# An antibody Fv against a BNR/Asp-box repeat protein

The starting design was an antibody Fv that sat across strands and loops of its target, a BNR/Asp-box repeat protein from Actinomycetota.

Target sequence: MTGTSLVFVECALGIVAVDLDGEAVVGFASDARLERPALELALPLVLDADVHGSTVVAVVDRRPPLIVSSDGGGSWREAGGGLPPGRAVAISPQHPDRILFATAERLYLSEDGGRFWRALAPELIDVTRVAWDAGE

Starting design: VH: QVQLVQSGAEVKKPGSSVKVSCKASGYTFKYAMYHWVRQAPGQGLEWMGIIAPLYNVTFYNQRFKGRVTITADESTSTAYMELSSLRSEDTAVYYCARSTKGDYALDYWGQGTLVTVSS VL: DIVMTQTPLSLSVTPGQPASISCRSSQSLVYNNGNNLLHWYLQKPGQSPQLLIYKASNRFSGVPDRFSGSGSGTDFTLKISRVEAEDVGVYYCMQGLNLPLTFGQGTKLEIK

Here is the predicted structure of the unmutated complex.
């Protein structure tokens, strides 16, 4: 809803704010630190990961590009069938069924815990990290 | 060859505005970011703001309190900086500079444009 | 705003001797990927600034290997192993972590 409509994307054009409702880049982030510590998983080929409660989502360097755990990393299912190679992932802290996934050039959003994904309109360049706005 | 060429020197009166141009060549204009940096005589560098032309988004240093406007024209591969309500302390060389990465390293700079504000 | 402080503000160096310039930031410049977003520029007399070192330690294309950068967090150093006449000018550090971007005050290097 209102407090979760912005996401931040680190890319070749700096750290930019994307409005999810309007599906547009709307500005630069002034406090540019995407404050997520690297999450290290004992799994091969992990490029990025995020955690919320017992949910872990990881970008893997293979197809399909995502895996999701509901048990804190004890077991995994594949996700993102048909999506291009990934770069970054972030789980909404306010709405953990909302997951943002990025390739080098596009953002994808799931609203159902990683089962279905839609592409967002903005084209990006060399995406390296994504984050949700802390919300209100 | 990456090149940023700025418009010529200007003499302005207090209270007026100045618009400096920065023409880019040697790469695709809209895939870079353009920064404006000024340097008063004998002083250091002061960052003024940035534009990403691909999205037409800007960010301004609040020290200029809304007096700076940065724009871009893709059709001419040119970035512009306009500074309004000029004061004598705005006398400076104004540089444009390019970045192409999220680290904001300024890899190529224009030659600078001297703006002199005197009554 | 992140404050950048350079020392010394001026130095005179005999040709062939080393030089060292310090830059300190008011907060850590470590980005979440471990990179330090600190860049060094040289402004030669009558010229625009030019990029020397990006991300604390990476030499920009065409920069001689006598220039090196080091440091992390809040403390950074630019070193010139053997100063040459063409190295005269003002050296600036700049942080690339937060907007607005901010520069140090500059360090003027002269040949003695």
């Amino acid at each position: 809803m209102t407090g979760t409509s912005l996401v931040f994307v680190e890319c070749a054009l700096g750290i930019v704010a994307v409005d999810l409702d309007g599906e547009a880049v709307v500005g630069f982030a002034s406090d540019a630190r995407l404050e997520r510590p690297a999450l290290e998983l004992a799994l091969p080929l992990v490029l990025d990961a995020d955690v919320h409660g017992s949910t872990v989502v990881a970008v893997v360097d293979r197809r399909p590009p995502l895996i999701v755990s509901s048990d804190g990393g004890g077991s995994w299912r594949e996700a993102g069938g048909g999506l291009p190679p990934g770069r970054a992932v972030a789980i909404s802290p306010q709405h953990p069924d909302r997951i943002l996934f990025a390739t080098a050039e596009r953002l994808y959003l799931s609203e159902d815990g990683g089962r279905f994904w839609r592409a967002l309109a903005p084209e990006l360049i060399d995406v390296t990290r994504v984050a949700w706005d802390a919300g209100e | 060859q990456v090149q940023l060429v700025q418009s010529g020197a200007e003499v302005k009166k207090p209270g007026s505005s100045v618009k400096v141009s920065c023409k880019a060549s040697g790469y695709t204009f809209k895939y870079a970011m353009y920064h404006w940096v000024r340097q008063a005589p004998g002083q250091g560098l002061e960052w003024m703001g940035i534009i990403a032309p691909l999205y037409n988004v800007t960010f301004y240093n609040q020290r200029f309190k809304g007096r700076v406007t940065i724009t871009a024209d893709e059709s001419t591969s040119t970035a512009y900086m306009e500074l309004s309500s000029l004061r004598s302390e705005d006398t400076a060389v104004y540089y444009c500079a390019r970045s192409t990465k999220g680290d904001y390293a300024l890899d190529y700079w224009g030659q600078g444009t001297l703006v002199t504000v005197s009554s | 705003d992140i404050v950048m402080t350079q020392t010394p503000l001026s130095l005179s160096v005999t040709p062939g001797q080393p030089a060292s310039i310090s830059c300190r930031s008011s907060q850590s410049l470590v980005y979440n990927n471990g990179n330090n977003l600190l860049h060094w520029y040289l402004q030669k007399p009558g010229q625009s600034p030019q990029l020397l070192i990006y991300k604390a330690s990476n030499r920009f294309s065409g920069v001689p290997d006598r220039f090196s950068g080091s440091g992390s967090g809040t403390d950074f150093t630019l070193k010139i192993s053997r100063v040459e006449a063409e190295d005269v000018g003002v050296y600036y550090c700049m942080q690339g972590l937060n907007l607005p971007l901010t520069f140090g005050q500059g360090t003027k290097l002269e040949i003695k």

All structures and binding effects described here came from computation rather than experiment. Binder residues are marked HC (heavy chain) or LC (light chain) and numbered sequentially along each chain, without an antibody numbering scheme.

CDR-H2 lay against a largely nonpolar target surface formed by L13, I125 and the strand from V25 to F28. CDR-H3 made hydrogen bonds to the target backbone between C11 and I15, while the light chain met target E10, I15, F28 and the loop from S30 to L34. Each step mutated the template, meaning the best design up to that point.

## The heavy-chain loops and their light-chain flank

Step 1 combined HC A52F with LC Y31F and was predicted to destabilize the complex greatly. HC A52 had rested against target F28, and LC Y31 had hydrogen-bonded to target E10 while touching I15, A32 and R33. The variant could not be placed reliably on the target. Crowding by the new heavy-chain ring and loss of the light-chain hydroxyl were both plausible causes, which this step could not separate.

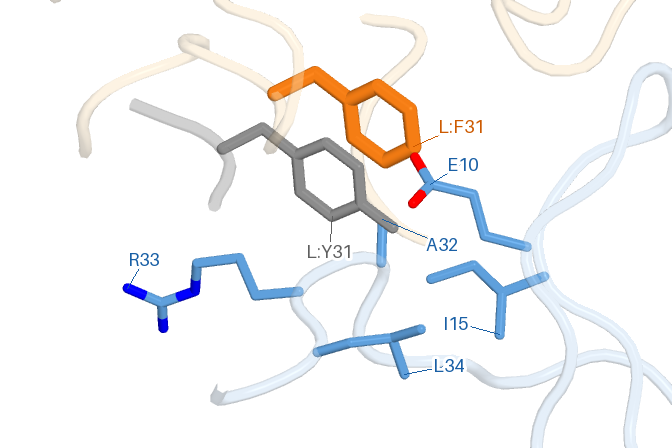
LC Y31F is shown near target E10, I15, A32 and R33, with the old side chain gray, the new one orange and target residues blue. The close-ups each come from a single predicted structure, whose polar contacts are dashed; only those that persist from model to model count as bonds in the text.

As a variant of the template, HC Y55A was a weaker predicted binder in step 2. This CDR-H2 tyrosine had lain against target L13 and V25 and hydrogen-bonded to the backbone of E123. Alanine kept only the V25 contact, and HC M33, L54 and K101 also lost contacts. The ring and its hydroxyl probably helped seat the surrounding loops.

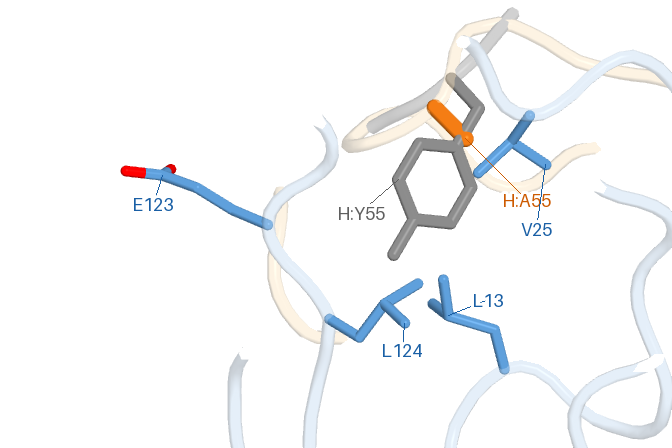
HC Y55A is shown with target L13, V25, E123 and L124.

Step 3 brought HC K101W, which tended to leave modelled binding alone. The CDR-H3 lysine had bonded to target A12, backbone to backbone, whereas tryptophan only grazed A12 and D126. The large ring apparently found little to bury itself against, and it was not kept.

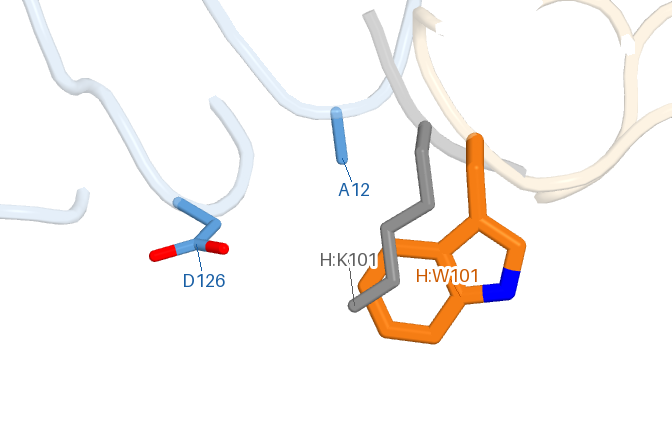
HC K101W is shown beside target A12 and D126.

In step 4, HC F59L left the predicted stability of the complex essentially unchanged. Leucine touched target F28 and S30 just as phenylalanine had, suggesting that this end of CDR-H2 did not need an aromatic ring. The template retained phenylalanine.

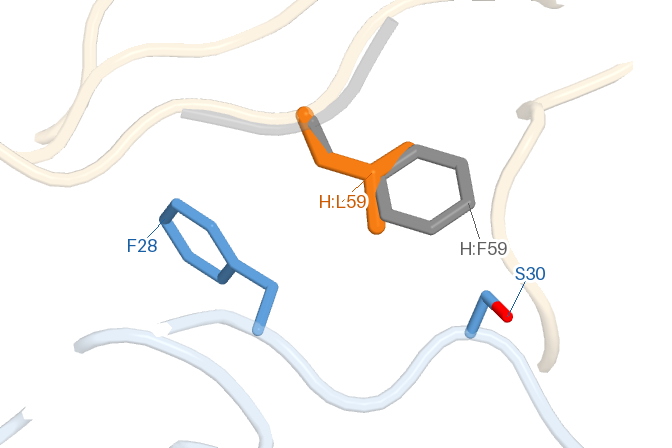
HC F59L is shown beside target F28 and S30.

The HC A52W variant of step 5 was a far weaker predicted binder. Alanine had fitted against target F28, but tryptophan yielded no dependable bound structure. Both variants with a large ring here had fared very poorly, so the space beside F28 probably admitted only a small side chain.

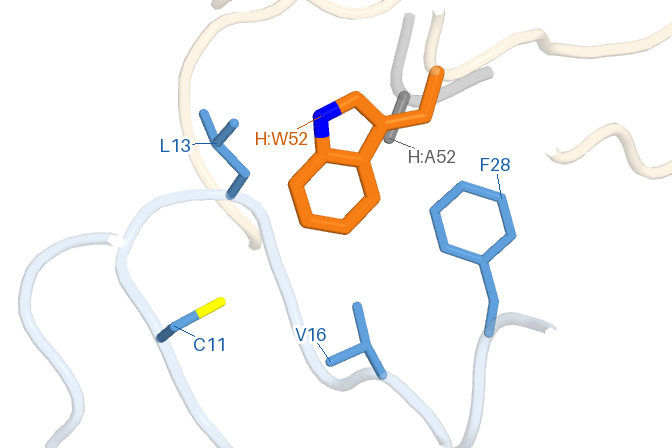
HC A52W is shown with target C11, L13, V16 and F28.

Step 6 introduced HC V57I, which tended to improve computed binding and gave a new template. Like valine, isoleucine lay along target V25, V26, G27 and F28. Its extra carbon may have filled the space over this strand more fully, since glycine leaves room where a side chain would otherwise stand. The gain came although LC N98 lost its hydrogen bond to the backbone of target A32.

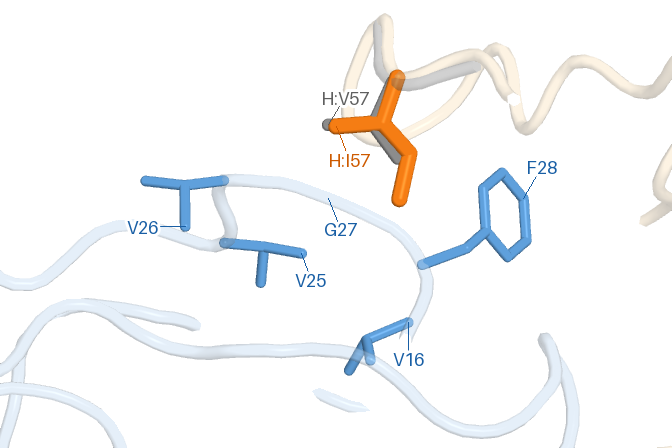
HC V57I is shown with target V16 and the strand from V25 to F28.

## CDR-H3 and CDR-L3

In step 7, HC G102V left the modelled complex about as stable as before. Glycine had only brushed target C11, A12, G14 and R33. Valine settled against target E10 and G14, and LC N32 gained contact with target L34. The added contacts brought no net benefit, and glycine stayed.

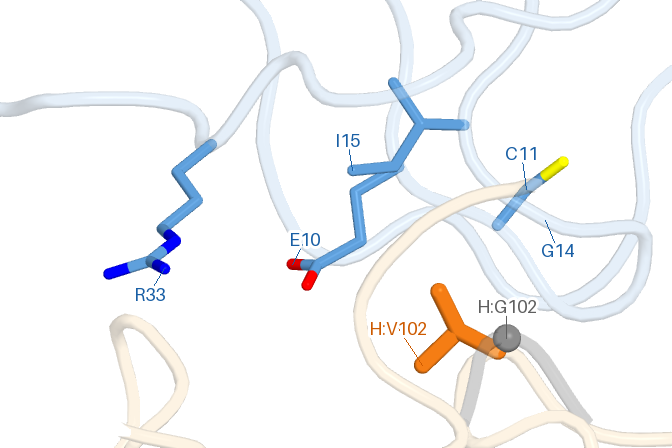
HC G102V is shown with target E10, C11, G14, I15 and R33.

As a variant of the template, LC L99D was predicted to bind about equally well in step 8. Leucine had leaned on target F28, whereas aspartate held no lasting contact, and HC F59 lost touch with target F28 and S30. The contacts did not explain why these losses cost so little. The mutation was not carried forward.

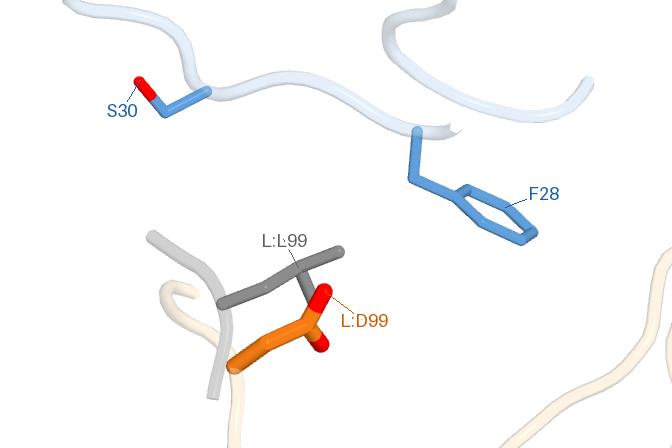
LC L99D is shown beside target F28 and S30.

## CDR-H2 and the nonpolar surface

Step 9 brought HC Y55T, which worsened predicted binding sharply. Tyrosine had spanned target L13, V25 and the E123 backbone, and with threonine no reliable placement emerged. Threonine has a hydroxyl but, like alanine, was presumably too short to bridge these sites. Why it fared worse than alanine remained unclear.

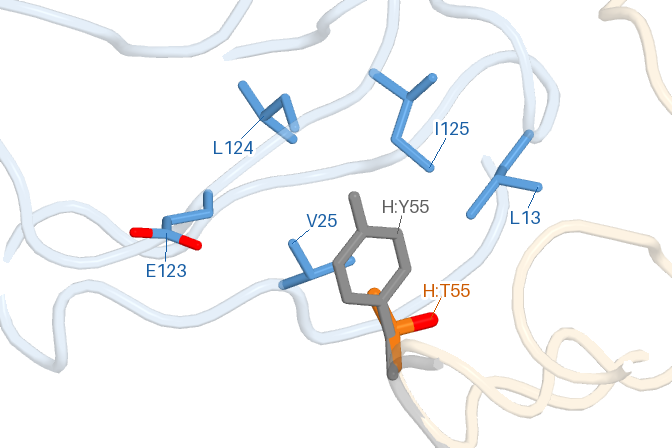
HC Y55T is laid onto the earlier design's pose, near target L13, V25 and E123.

In step 10, HC L54I was predicted to stabilize the complex, and it joined HC V57I in the template. Leucine had rested against target I125, while isoleucine made only glancing contact with L13 and I125, so the contacts did not account for the gain. Branching closer to the backbone may have suited the shape of the loop.

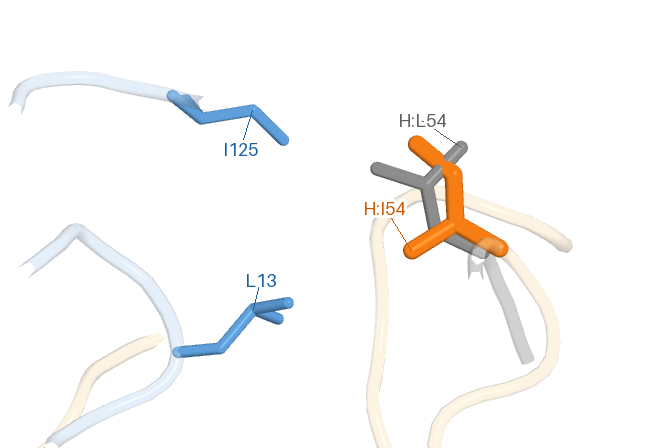
HC L54I is shown with target L13 and I125.

The HC I57E variant of step 11 was a much weaker predicted binder than the template. Isoleucine had covered the target strand from V25 to F28. Glutamate kept V26 and G27 but lost the hydrophobic side chains at either end. Holding a carboxylate against this surface probably also meant shedding water without a compensating partner.

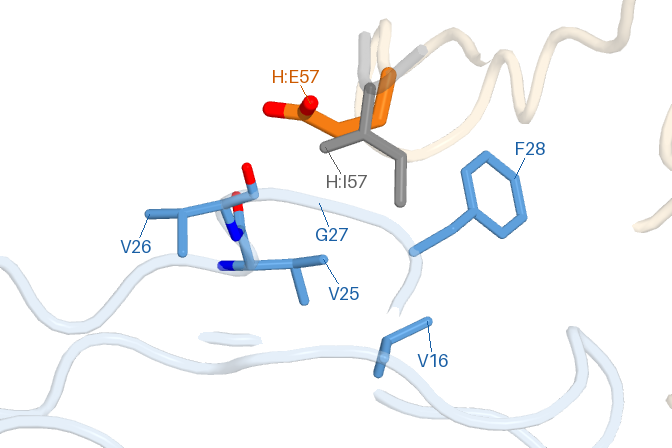
HC I57E is shown with target V16, V25, V26, G27 and F28.

## The light-chain loops and their heavy-chain neighbors

Step 12 paired LC Y31D with LC L99F, which together tended to improve modelled binding and entered the template. LC Y31 had hydrogen-bonded to target E10 and touched I15 and A32, but aspartate made no persistent contact. LC F99 preserved leucine's contact with target F28 and a backbone hydrogen bond with S30, and it also lay against S30. Elsewhere, HC Y104 gained contact with target L13, and LC N33 formed a hydrogen bond to target R129. The larger ring, a repositioned CDR-L1 or both could have helped, but neither mutation was tried alone.

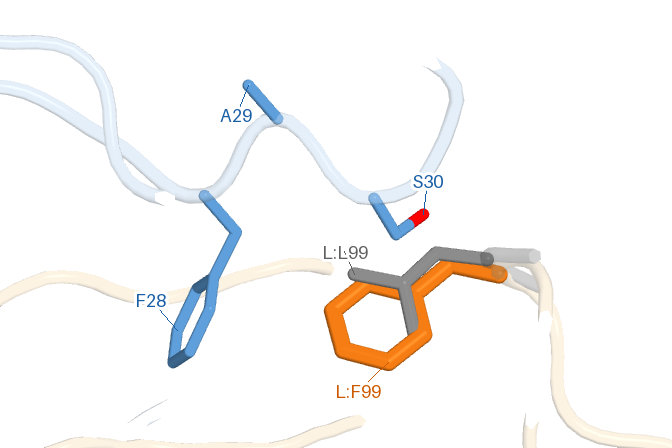
LC L99F is shown with target F28, A29 and S30.

In step 13, HC Y31F and HC G102Y together destabilized the computed complex. The contact of HC Y31 with target I125 became marginal with phenylalanine, while HC Y102 merely kept glycine's main-chain hydrogen bond to target A12. Looser contact in CDR-H1 or excess bulk in CDR-H3 might have been responsible, although valine had been tolerated at HC 102 in an earlier template.

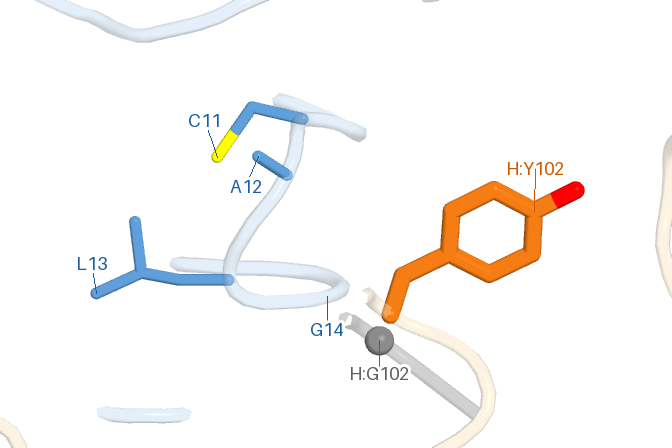
HC G102Y is shown with target C11, A12, L13 and G14.

The LC N98T variant of step 14 was predicted to be about as effective a binder as the template. Asparagine and threonine both only skimmed target S30 and D31, so the exchange of small polar groups probably had little to disturb. Asparagine was retained.

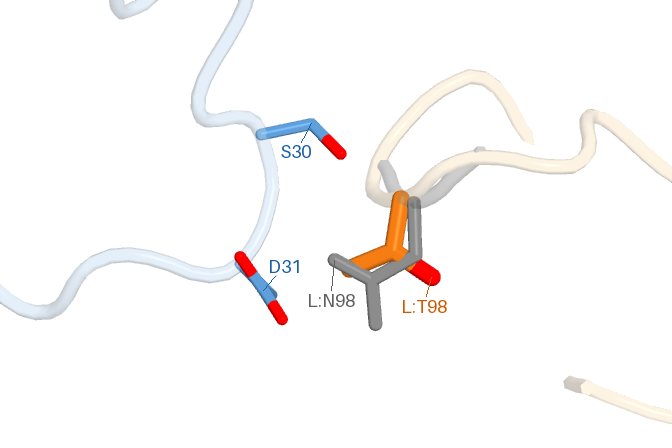
LC N98T is shown beside target S30 and D31.

Step 15 introduced LC N32L, which tended to leave expected binding where it was. Leucine gave up asparagine's hydrogen bond to target E10, kept the contact and backbone hydrogen bond with R129, and reached E35. The new contact may have offset the lost bond, and the template stayed as it was.

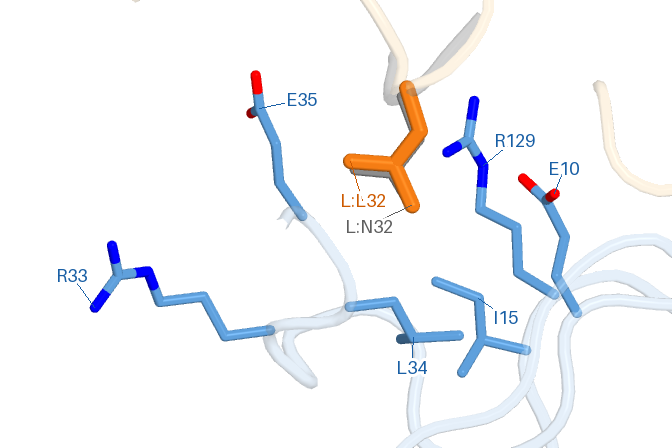
LC N32L is shown near target E10, L34, E35 and R129.

Step 16 combined HC M33V with HC I57V and was predicted to destabilize the complex. HC M33 had touched target L13 and F28, but valine reached only L13, while the shortened HC 57 lost target V25. HC Y104 also shifted from target L13 to G14. The result agreed with the earlier preference for isoleucine at HC 57, though the share due to HC M33V was unknown.

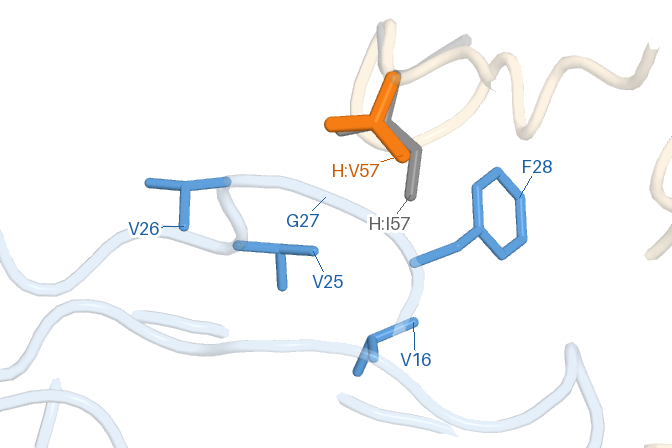
HC I57V is shown with target V16 and the strand from V25 to F28.

## The interface as a whole

The best design was that of step 12, carrying HC L54I, HC V57I, LC Y31D and LC L99F. It was predicted to bind far better than the starting design, and its interface was modelled with confidence.

Final design: VH: QVQLVQSGAEVKKPGSSVKVSCKASGYTFKYAMYHWVRQAPGQGLEWMGIIAPIYNITFYNQRFKGRVTITADESTSTAYMELSSLRSEDTAVYYCARSTKGDYALDYWGQGTLVTVSS VL: DIVMTQTPLSLSVTPGQPASISCRSSQSLVDNNGNNLLHWYLQKPGQSPQLLIYKASNRFSGVPDRFSGSGSGTDFTLKISRVEAEDVGVYYCMQGLNFPLTFGQGTKLEIK

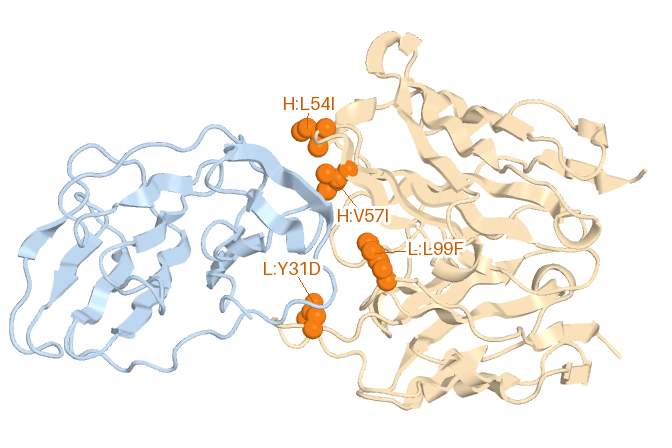
The whole final complex is shown with the target pale blue, the binder pale orange and the side chains that differ from the start as orange spheres.

The predictions favored a close nonpolar fit over target L13 and the V25 to F28 strand, carried chiefly by CDR-H2. This meant a small residue at HC 52, a tyrosine at HC 55 reaching the target E123 backbone, and isoleucine at HC 54 and HC 57. HC M33, HC I50 and LC F99 completed the hydrophobic surround of target F28, with LC F99 favored jointly with LC D31. Hydrogen bonds ran from CDR-H3 to the target backbone at A12 and L13, and from CDR-L1 to target E10 and R129.

The single mutations tried at HC 59, 101 and 102 and at LC 32, 98 and 99 made little predicted difference, even when contacts were added or lost. The predictions argued most clearly against a bulky ring at HC 52, a short side chain at HC 55 and a negative charge at HC 57.